Side-chain substitutions in a minibinder against a cyanobacterial GAF domain

The target was a GAF domain-containing protein from Cyanophyceae, the cyanobacteria. Its binding site was mostly helical, mixing nonpolar and aromatic side chains with several arginines.

Target sequence: MIAPPILTNEEHRLAALHRTYLLDTPQEAAFDLITRLVARLCGTKIAAISLVDRDRQWFKSRYGFTLEETSRVISFCAHAIEDTELFEIPDASLDKRFWDNPLVVQAPKIRFYVGVPLYTADGYCLGTLCAIDDRPQTLSDRQRHHLLGLAKQVERHIHWRTAFLAQYPDSQTLVSPKEAAHQGPHCSLSSVV

Starting binder, 63 residues: NERLDRMIDGIDPDNLEWDVFDLLQGFMREWLVDTYGRSKEAADAFFSAKAKVGIAEFKAEEQ

Here is the predicted structure of the unmutated complex.
């Protein structure tokens, strides 16, 4: 297993990630629509939006699995953020980086991985939109086109969401105790169950 | 998720990018109202401004 490298602008990248206020937040239907659609279009059992934090990958959206995070060291997505347009591994059991990875050797026994990096408006990589299966596979040109297009849609949604939060600070919308009980800025209570 | 499955079943494969764009606009409106307690009017105003920018960005990508 080859650990993912430290990126050149890692501290600036982490700051950009944290400014999105996505980490440790509840599931959102917009992202869940996309991951569900990715799995259908790519014909995979699993799809996710994975955010690569300092020491972990955290799943903003999860289709086909319930794990909320893993360490960054075992993350396929942490390799995909190394400045590639689309990162595809047809069979992880044959890849020198991943063949002995816990996610390959044990459940979910990953074989196929494809990930598209997701960027902030100012060019920092947050993580990936990915599709995963326990069977070897390659994407067709049509599937690649769809995945790339959906990644751009996720980026735009994140940019709008981030712009709103910068314009309308969360404190005004969390004045009600009832509303505070249903949401938290970094709490993913619904994701733990 | 039955709601998401119905939405996906309604997507025209030949118009995927625009259908997804429209669905995400709807979810952004829901998120603004449901999560942050904004009035429907305030959410509509914010979303309308961002939708115009997003449509321009989307069209630019197609060129």
């Amino acid at each position: 297993m080859i650990a993912p490298p430290i990126l050149t602008n890692e501290e600036h990248r982490l700051a950009a990630l944290h400014r999105t206020y996505l980490l440790d937040t509840p599931q959102e239907a917009a992202f869940d629509l996309i991951t569900r659609l990715v799995a259908r279009l790519c014909g995979t059992k699993i799809a996710a939006i994975s955010l690569v934090d300092r020491d972990r990958q955290w799943f903003k959206s999860r289709y086909g699995f319930t794990l909320e995070e893993t360490s960054r060291v075992i993350s396929f997505c942490a390799h995909a953020i190394e400045d590639t347009e689309l990162f595809e591994i047809p069979d992880a059991s044959l890849d020198k980086r991943f063949w002995d990875n816990p996610l390959v050797v044990q459940a979910p026994k990953i074989r196929f991985y494809v990930g598209v990096p997701l960027y902030t408006a100012d060019g920092y990589c947050l993580g990936t939109l990915c599709a995963i299966d326990d069977r070897p596979q390659t994407l067709s040109d049509r599937q690649r086109h769809h995945l790339l297009g959906l990644a751009k849609q996720v980026e735009r949604h994140i940019h709008w969401r981030t712009a709103f939060l910068a314009q309308y600070p969360d404190s005004q919308t969390l004045v009600s105790p009832k509303e505070a009980a249903h949401q938290g800025p970094h709490c993913s209570l619904s994701s733990v169950v | 998720n039955e709601r998401l499955d119905r939405m996906i079943d309604g997507i025209d494969p030949d118009n995927l990018e625009w259908d997804v764009f429209d669905l995400l606009q709807g979810f952004m409106r829901e998120w603004l109202v449901d999560t942050y307690g904004r009035s429907k009017e305030a959410a509509d105003a914010f979303f309308s401004a961002k939708a115009k920018v997003g449509i321009a960005e989307f069209k630019a990508e197609e060129q």

The binder's first helix lay against the target's Leu33, Arg36, Leu37 and Arg40. Its second ran across the site from the target's Leu41 and His146 to Trp160 and Phe164, and its third also met that aromatic pair. All structures and changes in binding were computed, and none was confirmed by measurement. Each mutant put one substitution into the current lead, initially the starting binder.

Our calculations indicated that changing Leu32 to Ile was neutral toward complex formation. Both isomers rested against the target's Phe164 from the binder's second helix, suggesting that this contact could accommodate either branching pattern. The starting binder remained the current lead.

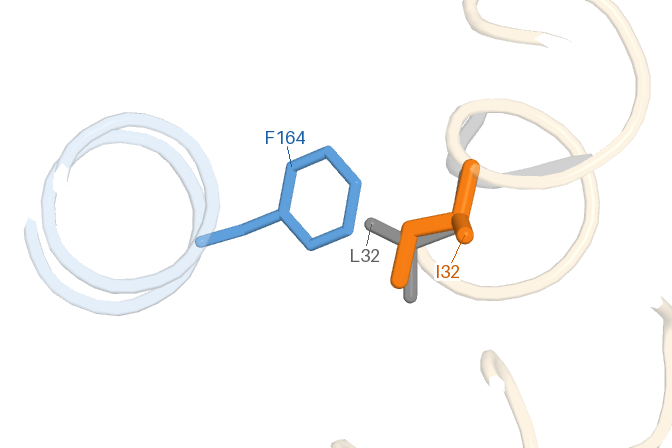
Binder Leu32 to Ile beside target Phe164, with the old side chain in gray, the new one in orange and the target in blue. Each close-up shows one of several predicted models, with close polar atoms joined by dashes; the text goes by what most predictions agree on, which may be fewer bonds.

In the Leu23 to Glu mutant, the binder's predicted hold on the target was far weaker. Leu23, in the second helix, had packed against the target's Leu33. The mutant could not be placed reliably, so its contacts were unknown, but pressing a charged carboxylate against a nonpolar side chain was probably costly. Leucine stayed.

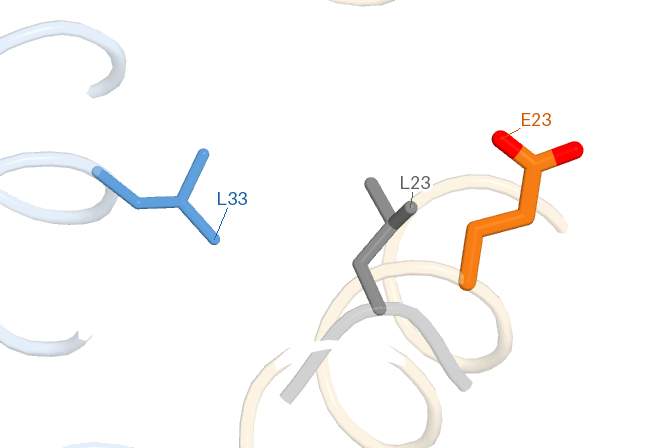
Binder Leu23 to Glu, shown with target Leu33.

The Asp5 to Trp mutant was dropped, as it was predicted to bind far worse. From the first helix, Asp5 had formed salt bridges with the target's Arg36 and Arg40. Tryptophan instead lay against the target's Ala29, Asp32, Leu33 and Arg36; the binder shifted, and its Met28 lost touch with target Trp160. Lost charge pairing, added bulk or both may have been responsible.

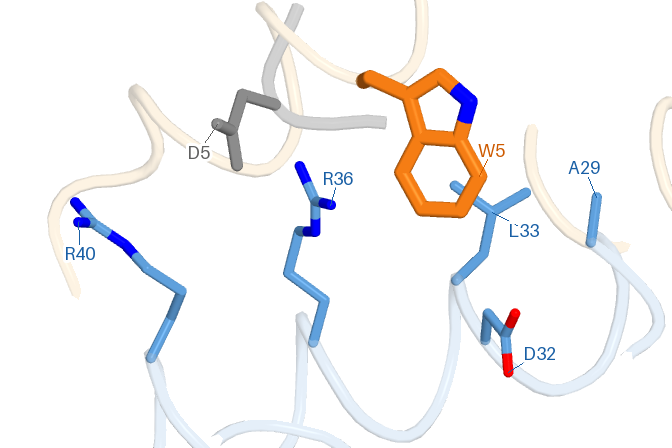
Binder Asp5 to Trp, with target Ala29, Asp32, Leu33, Arg36 and Arg40.

For Glu61 to Asp, computed binding stayed level with the current lead. The shorter side chain kept both its negative charge and its contact from the third helix to the target's Lys152, which may explain the tolerance. It was not carried forward.

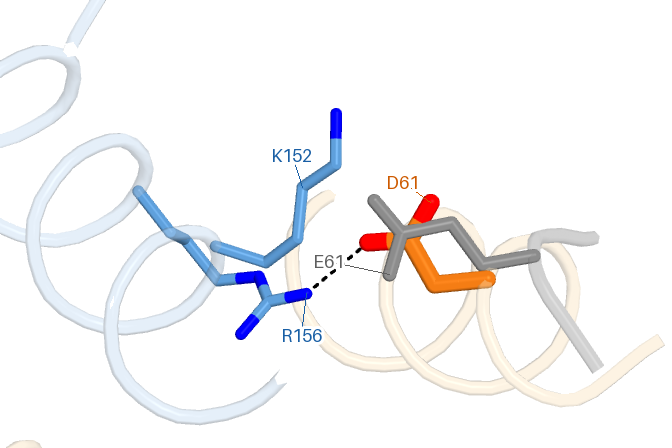
Binder Glu61 to Asp, with target Lys152 and Arg156.

According to the modelling, Trp31 to Phe appeared to be neutral. Tryptophan, in the second helix, had touched the target's Arg161, Phe164 and Leu165. The smaller ring kept Arg161 and Leu165 and traded Phe164 for target Glu28, so either aromatic seemed adequate. The current lead kept tryptophan.

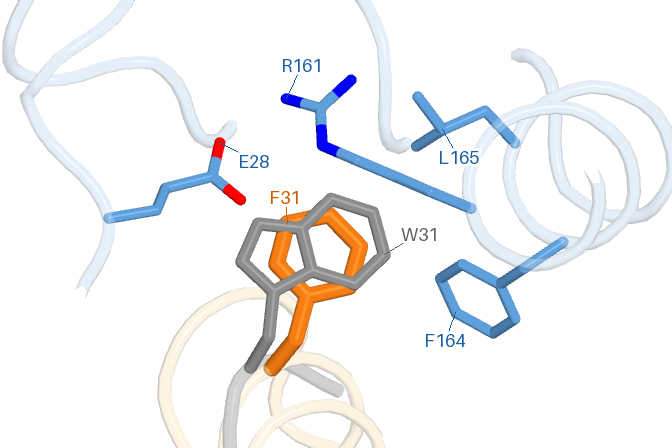
Binder Trp31 to Phe, with target Glu28, Arg161, Phe164 and Leu165.

The Tyr36 to Leu substitution helped predicted binding, and this mutant became the current lead. At the end of the second helix, tyrosine had contacted the target's Phe164, Leu165 and Thr173. Leucine sat against Phe164 and Ser171 instead, while the binder's Trp31 gained a contact with target Val175. A smaller, wholly nonpolar side chain may have let this end of the helix settle more snugly.

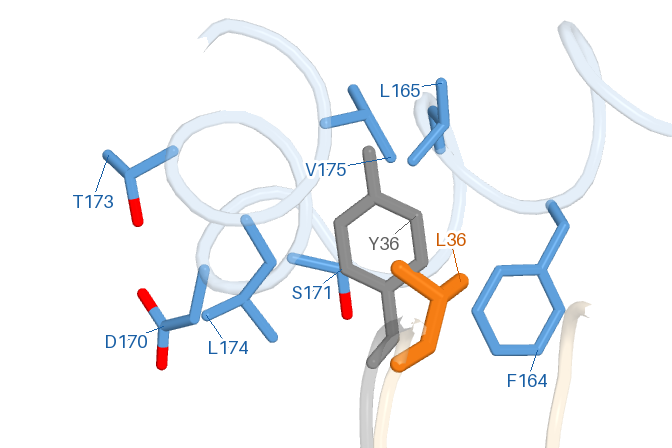
Binder Tyr36 to Leu, with target residues including Phe164, Leu165, Ser171, Thr173 and Val175.

Calculations indicated that Phe21 to Trp neither favored nor disfavored the complex. In the current lead, this second-helix residue leaned on the target's Arg156 and made a backbone hydrogen bond with Gln153. Tryptophan kept only the Arg156 contact. The hydrogen bond from binder Glu17 to target His145 and the salt bridge from binder Glu61 to target Arg156 also disappeared, with no evident net cost. Phenylalanine was retained.

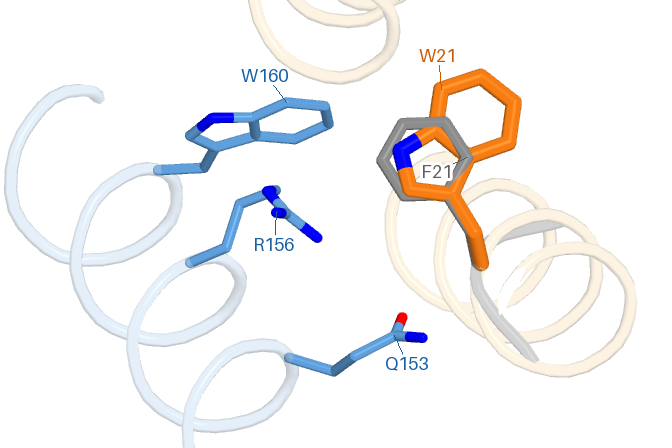
Binder Phe21 to Trp, with target Gln153, Arg156 and Trp160.

In the Arg38 to Ile mutant, the binder's modelled grip was essentially unchanged. From the loop after the second helix, arginine had touched the target's Phe164 and Tyr168 and hydrogen-bonded to Ser171. Isoleucine reached only Phe164, suggesting that the charge and hydrogen bond were dispensable. The substitution was not adopted.

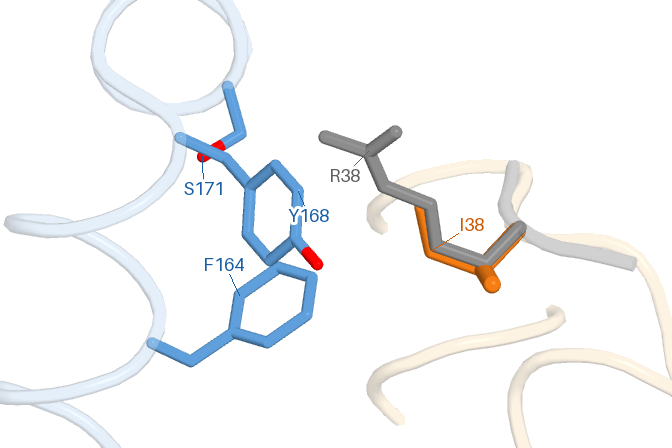
Binder Arg38 to Ile, with target Phe164, Tyr168 and Ser171.

The Phe27 to Val mutant brought neither gain nor loss in predicted binding and was set aside. The second-helix ring had covered the target's Ala29, Ala30 and Leu33, whereas valine reached just the alanines. Nearby, binder Trp31 exchanged target Leu165 for Glu28. A smaller nonpolar side chain apparently sufficed here.

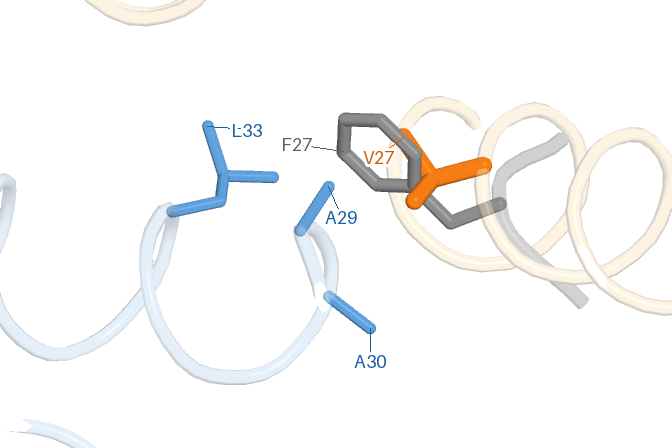
Binder Phe27 to Val, with target Ala29, Ala30 and Leu33.

For Leu4 to Pro, computed binding deteriorated sharply relative to the current lead. Leucine had nestled against the target's Asp32, Leu33 and Arg36. Proline made no consistent contact, and the binder's Ile8 also came away from target Leu33. Because proline lacks the backbone amide hydrogen used in helical hydrogen bonds, it may have distorted the first helix as well as removing packing. Leucine stayed.

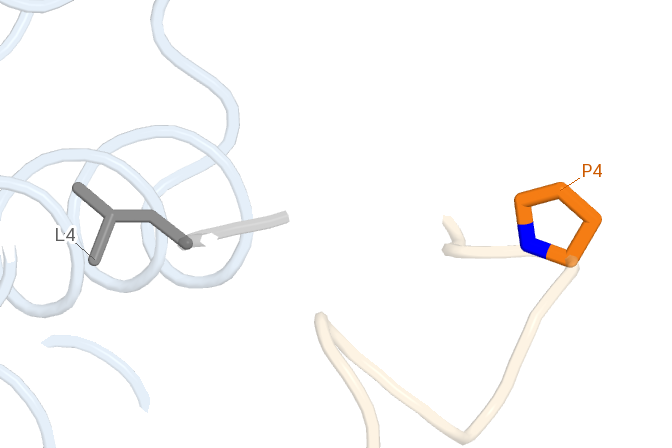
Binder Leu4 to Pro, with the old binder superimposed on the new pose.

The Lys50 to Phe substitution was neutral for predicted binding. In the third helix, both residues lay against the target's Trp160, while in the mutant binder Arg38 lost target Tyr168. Lysine has a long hydrocarbon stem, which perhaps already supplied what a ring could offer. The current lead was unchanged.

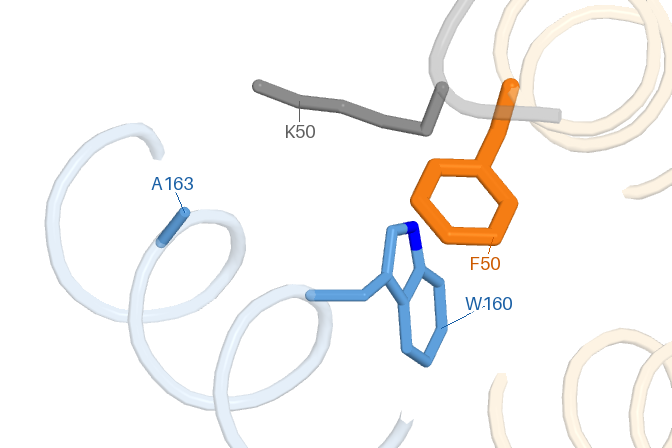
Binder Lys50 to Phe, with target Trp160 and Ala163.

In the modelling, Phe47 to Val appeared to boost binding, and it joined Leu36 in the current lead. This third-helix phenylalanine had rested on the target's Trp160. Valine only grazed it, but the binder's neighboring Phe46 now made contact with that tryptophan. Removing one ring may have made room for another to fit better. The binder's polar links from Glu17 to target His145 and from Glu61 to target Arg156 were lost along the way.

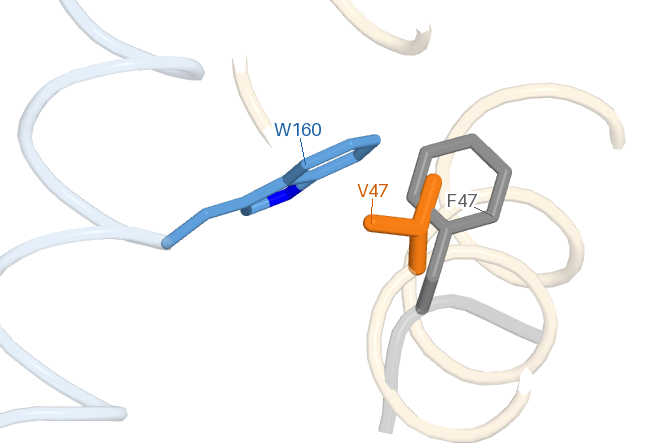
Binder Phe47 to Val, with target Trp160.

Our calculations found Asp9 to Leu neutral toward complex formation, and it was not kept. The first-helix aspartate had formed a salt bridge with the target's Arg40, which leucine scarcely reached. Elsewhere, binder Asp14 paired with target Arg142, and binder Leu16 gained contacts with target Leu37 and Leu150. Either these compensated, or the original bridge had contributed little.

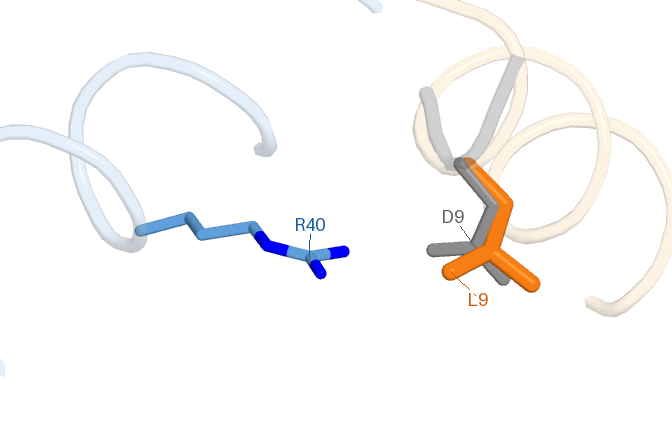
Binder Asp9 to Leu, with target Arg40.

In the Phe58 to Met mutant, the binder's predicted hold was stronger. From the third helix, phenylalanine had only brushed the target's Gln153 and Arg156, whereas methionine packed against Arg156, perhaps because a flexible chain could follow the arginine more closely. Farther away, binder Pro13 gained a backbone hydrogen bond with target His146, binder Asp14 a salt bridge with target Arg142, and binder Leu16 a contact with target Leu37. Binder Arg38 let go of target Tyr168 and Ser171. Met58 was carried forward.

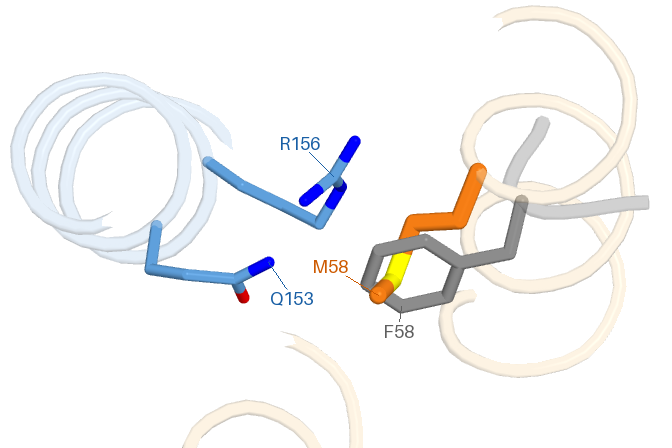
Binder Phe58 to Met, with target Gln153 and Arg156.

The Phe27 to Met mutant was predicted to bind no better and no worse. Methionine covered the same target residues as the ring: Ala29, Ala30 and Leu33. Like valine earlier, it suggested that this patch did not require an aromatic partner. Phenylalanine remained in place.

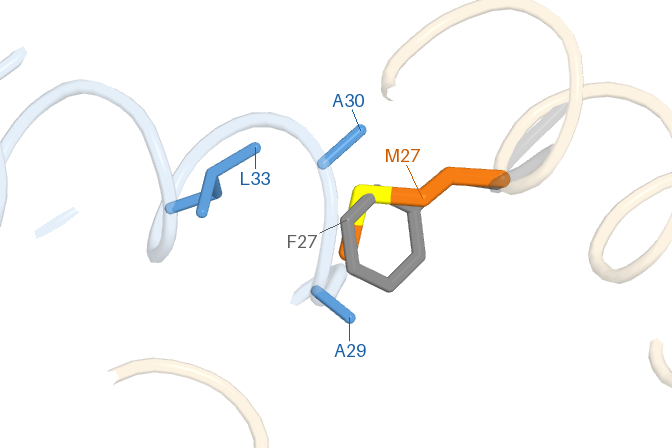
Binder Phe27 to Met, with target Ala29, Ala30 and Leu33.

For Leu16 to Gln, computed binding remained about that of the current lead. At the start of the second helix, leucine had packed among the target's Leu37, Leu41, His146 and Leu150, which the polar glutamine merely skimmed. The binder's Ile11, Pro13 and Asp14 also lost their respective links to target Leu37, His146 and Arg142. The contacts did not explain why this cost so little. The substitution was not kept.

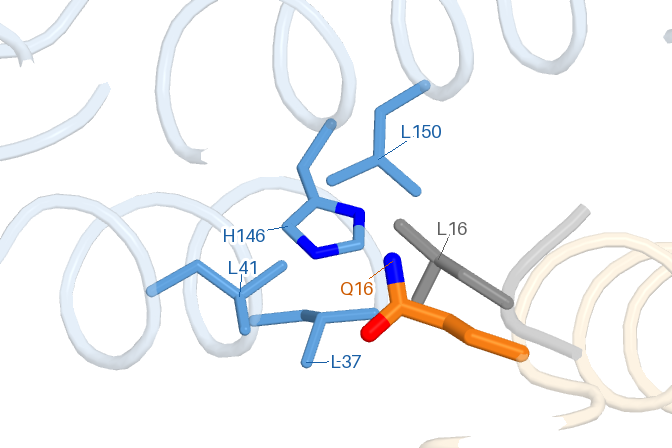
Binder Leu16 to Gln, with target Leu37, Leu41, His146 and Leu150.

The best design overall combined Tyr36 to Leu, Phe47 to Val and Phe58 to Met, and was predicted to bind far better than the starting binder.

Final sequence: NERLDRMIDGIDPDNLEWDVFDLLQGFMREWLVDTLGRSKEAADAFVSAKAKVGIAEMKAEEQ

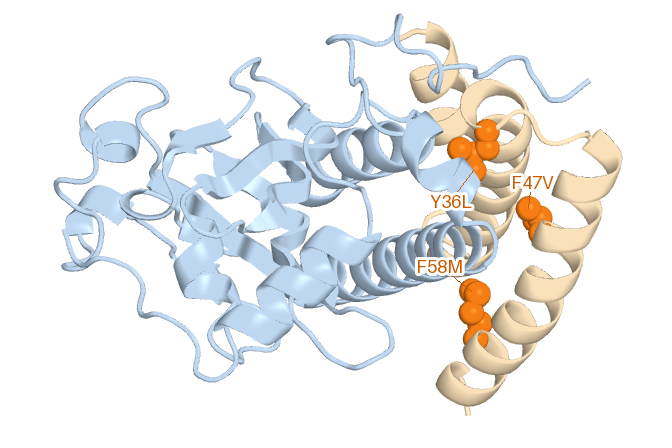
The whole final complex, with the target in pale blue, the binder in pale orange and the side chains that differ from the start as orange spheres.

Taken together, the predictions favored a binder that covered the target's Leu33 with leucines at positions 4 and 23 and offered Asp5 to the target's Arg36 and Arg40. The choices to avoid were proline at 4, tryptophan at 5 and glutamate at 23. The binder's Ile8, Val20, Leu24 and Met28 supplied further nonpolar packing, although they were never varied.

Around the target's Phe164, Trp160 and Arg156, the predictions favored smaller or more flexible nonpolar side chains over the original rings at certain binder positions: leucine at 36, valine at 47 beside Phe46, and methionine at 58. Binder positions 21 and 31 accepted either aromatic tried, and 27 and 32 accepted other nonpolar shapes, while the substitutions at 9, 16, 38, 50 and 61 made little difference. Adding or enlarging a ring never improved predicted binding, suggesting that this surface rewarded fit more than bulk.